Fitting a minibinder to a secreted protein

A phenylalanine sits on a strand of this target, a secreted protein, just past a loop that carries acidic side chains. Nearby, a helix rich in leucine offers a greasy surface. Our starting design, an 81-residue minibinder, meets this site with helices and a strand of its own.

The target, possibly one domain of a larger protein, is: MRMRRSLAAGLGAVTLLLALPASPASAADGEFRYRYVGTGGINLNGRLTDPESGVCIDIPETEGNNFPALAPQNLTDSAATVFLEAHCDGDVFFVMPPGRRLGDRLRFRSVVFS

The starting design is: QKYIHMKFSPEELEEAKKFLKTKEGKKALRLYMAVGLSESILKAFIKKIGAKALGSEDDEVVEIRLTDKNIDAFLEIVNNQ

Co-folded model of the target and the binder:
């Protein structure tokens, strides 16, 4: 069975629309800090140093059945987009400009730097 | 920083609206909005959808929710650049 031409054409048109050049192989400069829940429910500090731009980064301490991270602080020179779900999925995300921070209300499992 | 200026025919616009509401389209859109959007377009989008800032310290962190209505609003902003 041949692939349907209309489906391929539709995907191609929108892919071109959203086909931005990936960020140059570069990194945000600075630290992205967060807290996570460790053994016994104790909040611990985590961080990403000079994180790569343009790619989805899963917060390592939130893998599997672990709780999501909280209290993000974007101390990089780039905007950070944090997602409630892993793999930068889901319909809801939060854009954090450089230098911005949030308290314990925001839960997240992944982040992309611009 | 590159700014993407897009002009859609009416047919392309309707096709884009349909695709961007699918699971695959939203995945691409999330990445584009996180990485590819100019600050001015992002601010215009936030204002158009009425998004509110989060945080208690005058932070400018904004929740974005990709509802069908918000996706339509995004495409209208981009198409009118």
């Amino acid at each position: 069975m041949r692939m349907r031409r209309s489906l391929a054409a539709g995907l191609g048109a929108v892919t071109l629309l959203l086909a931005l050049p990936a960020s140059p192989a570069s990194a945000a400069d600075g630290e992205f800090r967060y807290r996570y829940v460790g053994t016994g429910g104790i909040n611990l500090n985590g961080r990403l140093t000079d994180p790569e731009s343009g790619v989805c980064i899963d917060i390592p301490e939130t893998e599997g059945n672990n709780f999501p991270a909280l209290a993000p602080q974007n101390l990089t020179d780039s905007a950070a987009t944090v997602f409630l779900e892993a793999h930068c999925d889901g319909d809801v995300f939060f854009v954090m400009p450089p230098g911005r921070r949030l308290g314990d209300r925001l839960r997240f499992r992944s982040v992309v730097f611009s | 920083q590159k700014y993407i200026h897009m002009k859609f025919s009416p047919e392309e616009l309707e096709e884009a609206k349909k695709f961007l509401k699918t699971k695959e389209g939203k995945k691409a859109l999330r990445l584009y909005m996180a990485v590819g959007l100019s600050e001015s377009i992002l601010k215009a989008f936030i204002k158009k959808i009425g998004a509110k800032a989060l945080g208690s310290e005058d932070d400018e962190v904004v929740e974005i929710r990709l509802t069908d209505k918000n996706i339509d609003a995004f495409l209208e902003i981009v198409n009118n650049q």

Every structure and binding outcome here is predicted, and none is measured. Each design is made from the best design so far and compared with it, and only improvements are carried forward. Replaced residues always belong to the binder.

Valine 61, in a binder loop, rests against the target's Met96 and Leu102. Is changing valine 61 to glycine a downgrade? Yes, it is a predicted downgrade. The binder can no longer be placed reliably. Glycine removes the hydrophobic side chain and loosens the backbone just before the binder's strand, and either could be costly.

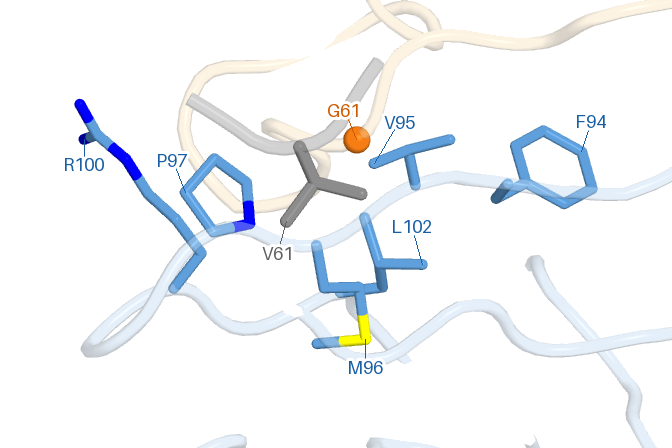
Valine 61 to glycine near Met96 and Leu102, with the old side chain in gray, the new residue in orange and the target in blue. Here and below, any dashes link polar atoms that lie close in one sampled model; the text counts only contacts that most of the models share.

Glutamate 63, on that strand, lies against the target's Val92 and Phe94. Leucine 66, just beyond it, touches the target's Phe93 and shares a backbone hydrogen bond with Asp91. Does changing glutamate 63 to valine and leucine 66 to arginine raise affinity, lower it or leave it alone? Predicted affinity falls sharply. No dependable arrangement emerges. A charge beside Phe93 may be unwelcome, but the two replacements cannot be separated here.

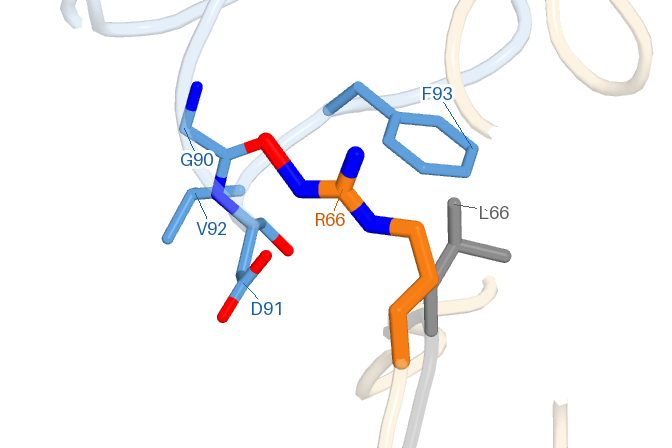
Leucine 66 to arginine, with the target's Asp91, Val92 and Phe93.

Isoleucine 64, on the binder's strand, meets the target's Phe93 through both side chain and backbone. Would isoleucine 64 to leucine destabilise the complex? Yes, the modelled complex is less stable. Its geometry becomes uncertain. Leucine is just as large, but it lacks the branch next to the backbone that probably helps isoleucine hold a strand shape.

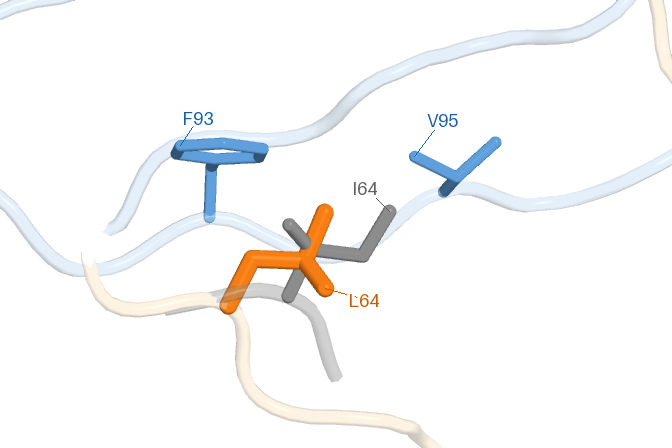
Isoleucine 64 to leucine, beside the target's Phe93 and Val95.

Would isoleucine 64 to histidine, at the same contact with Phe93, be preferred over the best design so far? No, the isoleucine version is predicted to bind better. Again the binder finds no clear position. Histidine also lacks that branch and is more polar, so this spot seems to need isoleucine's particular shape.

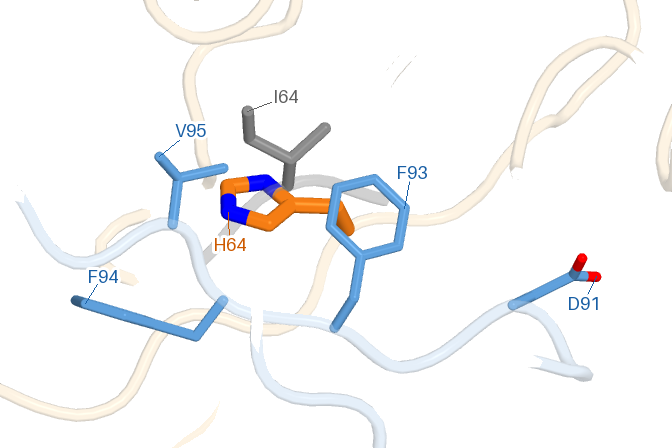
Isoleucine 64 to histidine, with the target's Asp91 and Phe93 to Val95.

Methionine 33 reaches the target's Phe93 from the binder's second helix. Should methionine 33 to isoleucine count as a downgrade? No, it is a large predicted upgrade, and we keep it. Isoleucine still touches Phe93, while the binder's Ala34 loses contact with the target's Val112. The contacts do not explain the gain, though a stiffer side chain may sit more snugly on the ring.

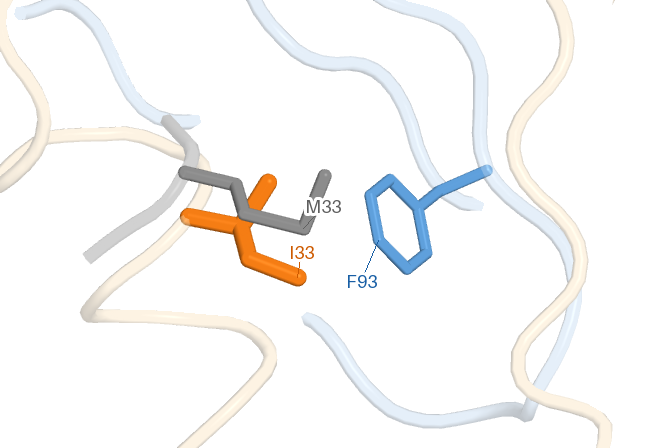
Methionine 33 to isoleucine, next to the target's Phe93.

Back on the strand, glutamate 63 lies across the target's Val92 and Phe94. Is glutamate 63 to alanine affinity-enhancing, affinity-reducing or neutral? It is predicted to be strongly affinity-reducing. The model cannot settle on a bound position. Alanine may be too short to cover what glutamate's carbon chain covers, and it also gives up the charge.

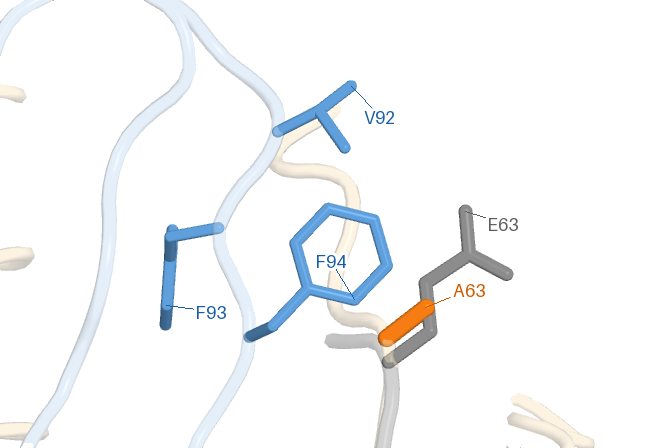
Glutamate 63 to alanine, opposite the target's Val92, Phe93 and Phe94.

Lysine 26, on the second helix, forms a salt bridge with the target's Asp91. Would you expect lysine 26 to phenylalanine to destabilise the complex? Yes, and the predicted loss is large. No trustworthy complex remains to inspect. An aromatic ring cannot balance aspartate's charge, which is the likely trouble.

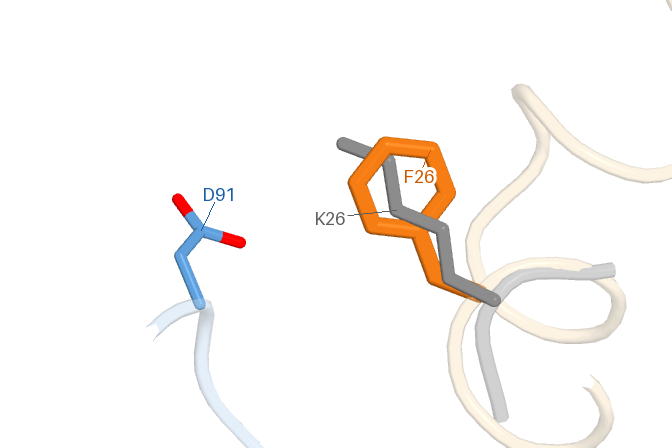
Lysine 26 to phenylalanine, near the target's Asp91.

Phenylalanine 19, on the first helix, touches Val14 on the target's helix. Would phenylalanine 19 to tyrosine be preferred for engaging the target? Yes, it is predicted to bind better, and it joins the best design so far. Tyrosine retains Val14 and adds the target's Leu11, although the binder's Glu60 slips off the target's Pro97. Wider coverage of the greasy helix probably helps.

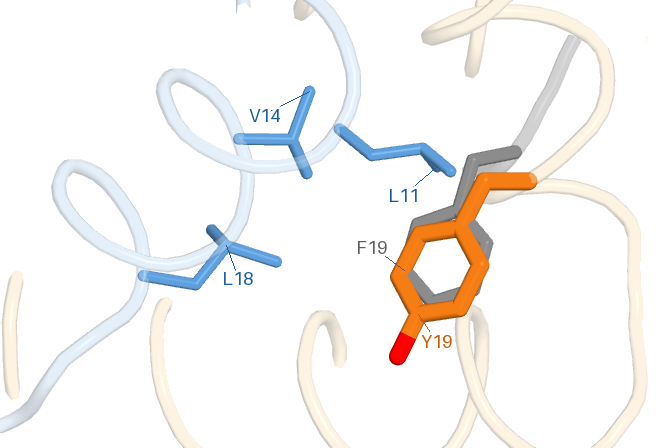
Phenylalanine 19 to tyrosine, with the target's Leu11, Val14 and Leu18.

Arginine 30, on the second helix, lies against the target's Phe83 and Phe93, hydrogen bonds to the backbone of Cys88 and Gly90, and forms a salt bridge with Asp89. Is arginine 30 to tyrosine a step down? Yes, a large predicted step down. The binder's placement becomes unreliable. Tyrosine could suit the rings, but presumably cannot reproduce arginine's charge and hydrogen bonding in the acidic loop.

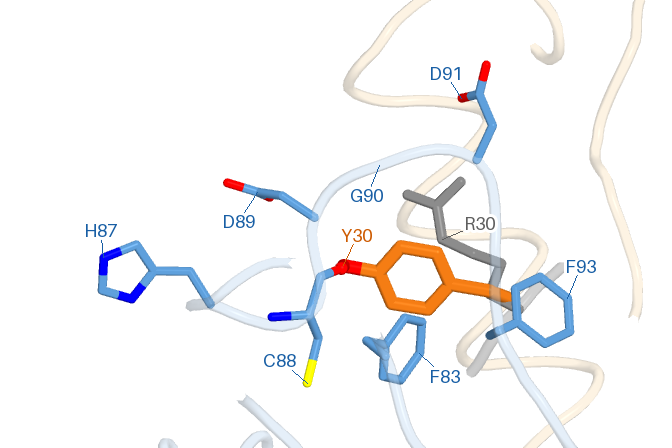
Arginine 30 to tyrosine, among the target's Phe83, Phe93 and the loop from His87 to Asp91.

Glutamate 60, in the loop before the binder's strand, forms a salt bridge with the target's Arg100. Which way does glutamate 60 to asparagine move affinity, if at all? Predicted affinity goes down. Asparagine only grazes the target's Val95 and Pro97. The binder's Asp59 gains a backbone hydrogen bond to Arg100, which apparently does not make up for the lost charge pair.

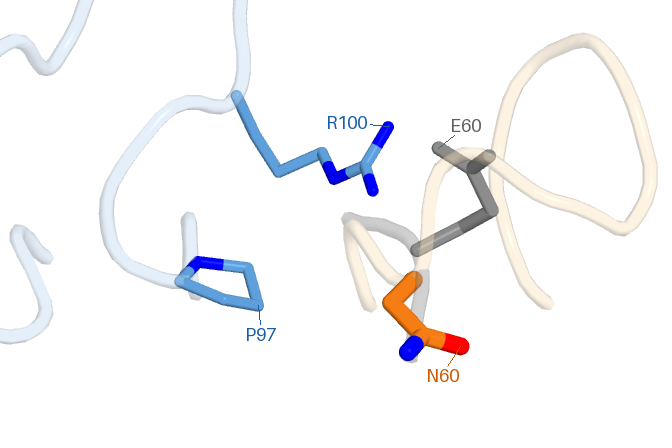
Glutamate 60 to asparagine, near the target's Pro97 and Arg100.

Next door, aspartate 59 only brushes the target's Arg100. Would aspartate 59 to alanine make the complex less stable? Yes, stability is predicted to drop. Alanine makes faint contact with the target's Arg100 and Arg101, and the binder's Glu60 loses its salt bridge. The effect may be indirect, with a small polar residue at 59 helping to position the loop.

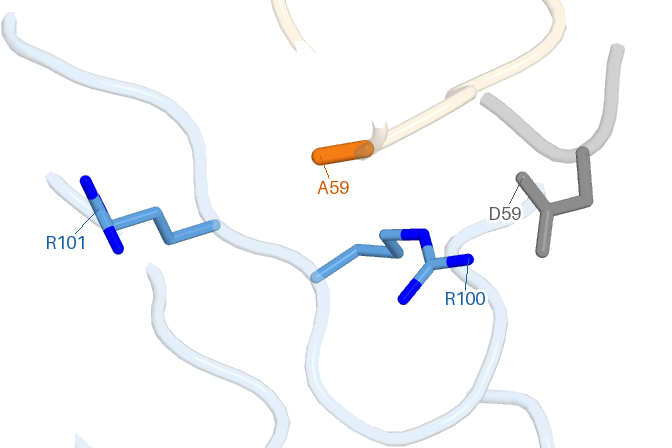
Aspartate 59 to alanine near the target's Arg100 and Arg101, with the old binder overlaid on the new pose.

Would glutamate 63 to isoleucine, facing the target's Val92 and Phe94, be preferred? No, the best design so far is predicted to bind far better. The new complex is too uncertain to read. Isoleucine suits strands and greasy neighbours, yet fares poorly, as alanine did. Glutamate's reach or charge therefore seems to matter more than hydrophobicity.

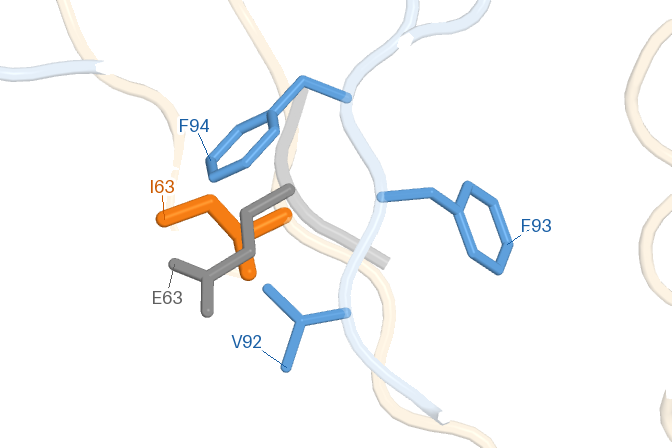
Glutamate 63 to isoleucine, across from the target's Val92 to Phe94.

Arginine 30 engages the target's acidic loop and the phenylalanines beside it, while glutamine 81, at the binder's tail, has no lasting contact. Is arginine 30 to isoleucine with glutamine 81 to methionine a downgrade? Yes, a large one in the prediction. Isoleucine keeps the target's Phe83 and Phe93 but loses the loop, and methionine stays clear of the target. The binder's Lys27 picks up the target's Asp89 and the backbone of His87. Losing arginine's polar bonds is the likelier cause, as with tyrosine, though this pair does not isolate it.

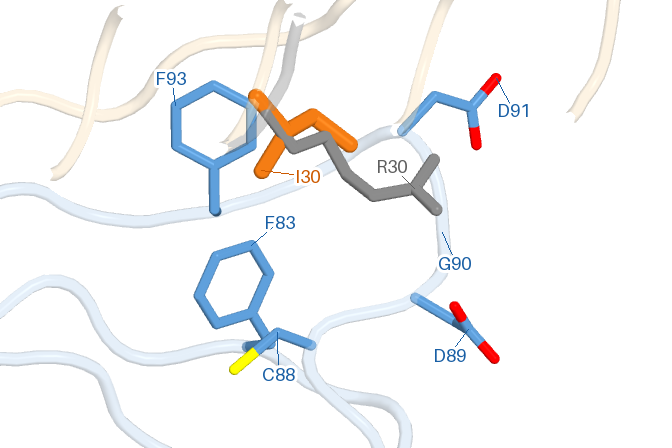
Arginine 30 to isoleucine, with the target's Phe83, Phe93 and Cys88 to Asp91.

Alanine 34, on the second helix, sits against the target's Thr81. Does alanine 34 to histidine strengthen binding, weaken it or neither? It greatly weakens predicted binding. The model no longer places the binder with any certainty. There is probably too little room for a ring.

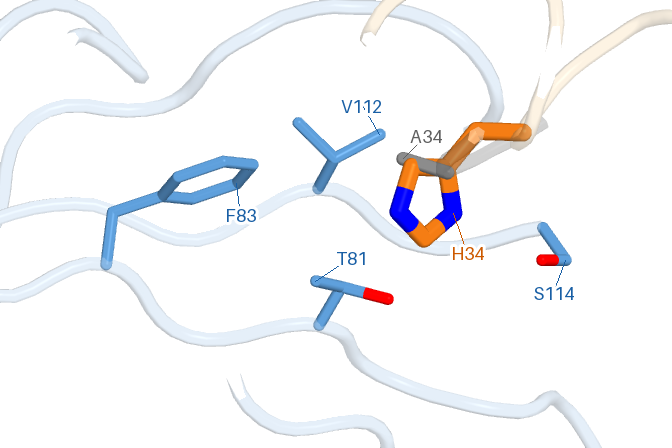
Alanine 34 to histidine, near the target's Thr81, Phe83 and Val112.

Would alanine 34 to arginine, a more flexible side chain at that same Thr81 contact, destabilise the complex? Yes, the modelled complex is far less stable. It too lacks a well-defined arrangement. Both results suggest a close approach that leaves space only for something small.

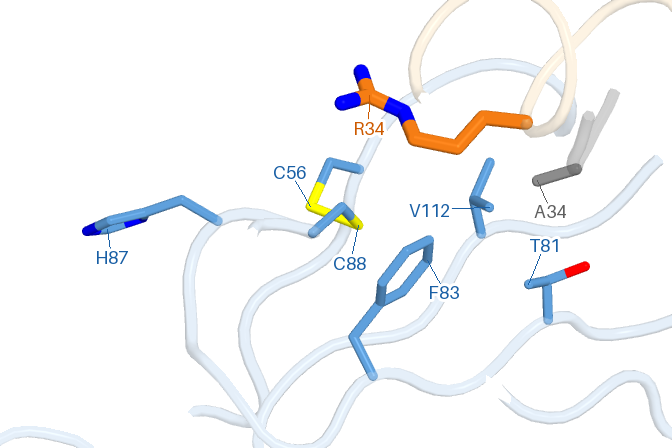
Alanine 34 to arginine, with the target's Thr81, Phe83, Cys88 and Val112.

Glutamate 12, on the first helix, touches the target's Ala9. Would glutamate 12 to asparagine engage the target better? No, neither version is predicted to bind better, so glutamate stays. Asparagine skims the target's Ser6 and Gly10, and the binder's Asp59 gains a backbone hydrogen bond to Arg100. This contact at the edge of the site seems to contribute little.

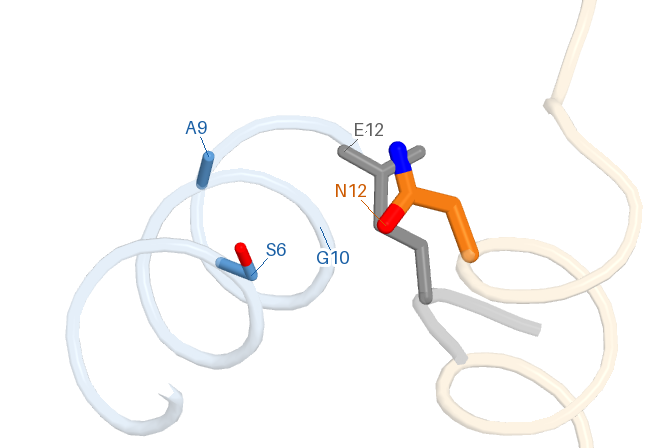
Glutamate 12 to asparagine, near the target's Ser6, Ala9 and Gly10.

Threonine 22, in a binder loop, has no regular contact with the target, and leucine 42, on the third helix, just reaches the target's Val95. Is threonine 22 to serine with leucine 42 to tyrosine a downgrade? No, it is a predicted upgrade, and both are kept. Serine remains off the interface, tyrosine only grazes Val95, and the binder's Val35 loses the target's Ser114. These contacts do not explain the gain, and neither replacement can be credited alone.

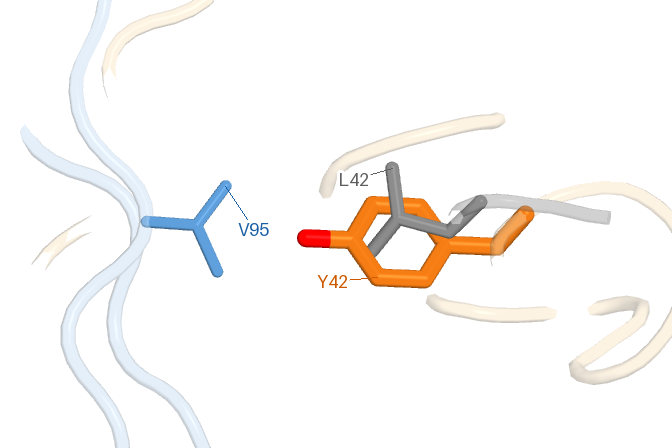
Leucine 42 to tyrosine, beside the target's Val95.

In this updated design, aspartate 59 forms a salt bridge with the target's Arg100. Is aspartate 59 to serine helpful, harmful or neutral for affinity? It is predicted to be neutral, and aspartate stays. Serine makes no persistent contact, so this salt bridge looks dispensable. Serine may support the loop in a way alanine cannot, although the two are tried in different designs.

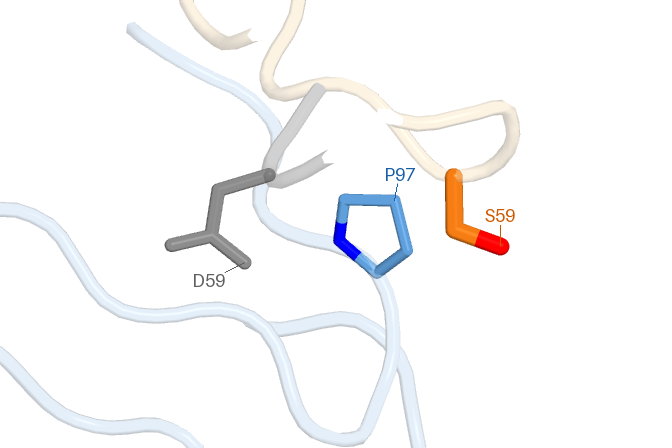
Aspartate 59 to serine near the target's Pro97, with the old binder overlaid on the new pose.

The best design overall carries methionine 33 to isoleucine, phenylalanine 19 to tyrosine, threonine 22 to serine and leucine 42 to tyrosine. It is predicted to bind far better than the start, with a confidently modelled interface.

Its sequence is: QKYIHMKFSPEELEEAKKYLKSKEGKKALRLYIAVGLSESIYKAFIKKIGAKALGSEDDEVVEIRLTDKNIDAFLEIVNNQ

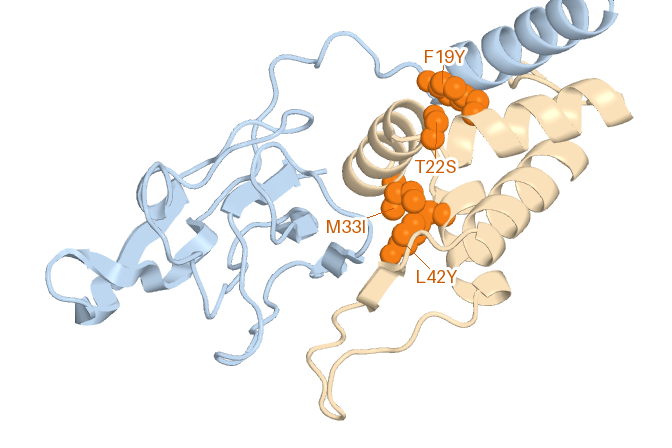
The final complex, with the target in pale blue, the binder in pale orange and the side chains that differ from the start as orange spheres.

For this target, the predictions favor a binder strand paired with the target's stretch from Asp91 to Val95, with isoleucine at binder positions 33 and 64 against Phe93. They favor keeping valine at 61 and glutamate at 63 along that edge, and lysine at 26 and arginine at 30 facing the acidic loop. Tyrosine at 19 suits the target's greasy helix, and an acidic residue in the loop at 59 and 60 suits Arg100. Serine at 22 and tyrosine at 42 are favored as a pair. The changes to avoid are bulk at 34, glycine at 61, leucine or histidine at 64, alanine at 59, asparagine at 60, and hydrophobic or aromatic substitutes for the charged residues at 26, 30 and 63.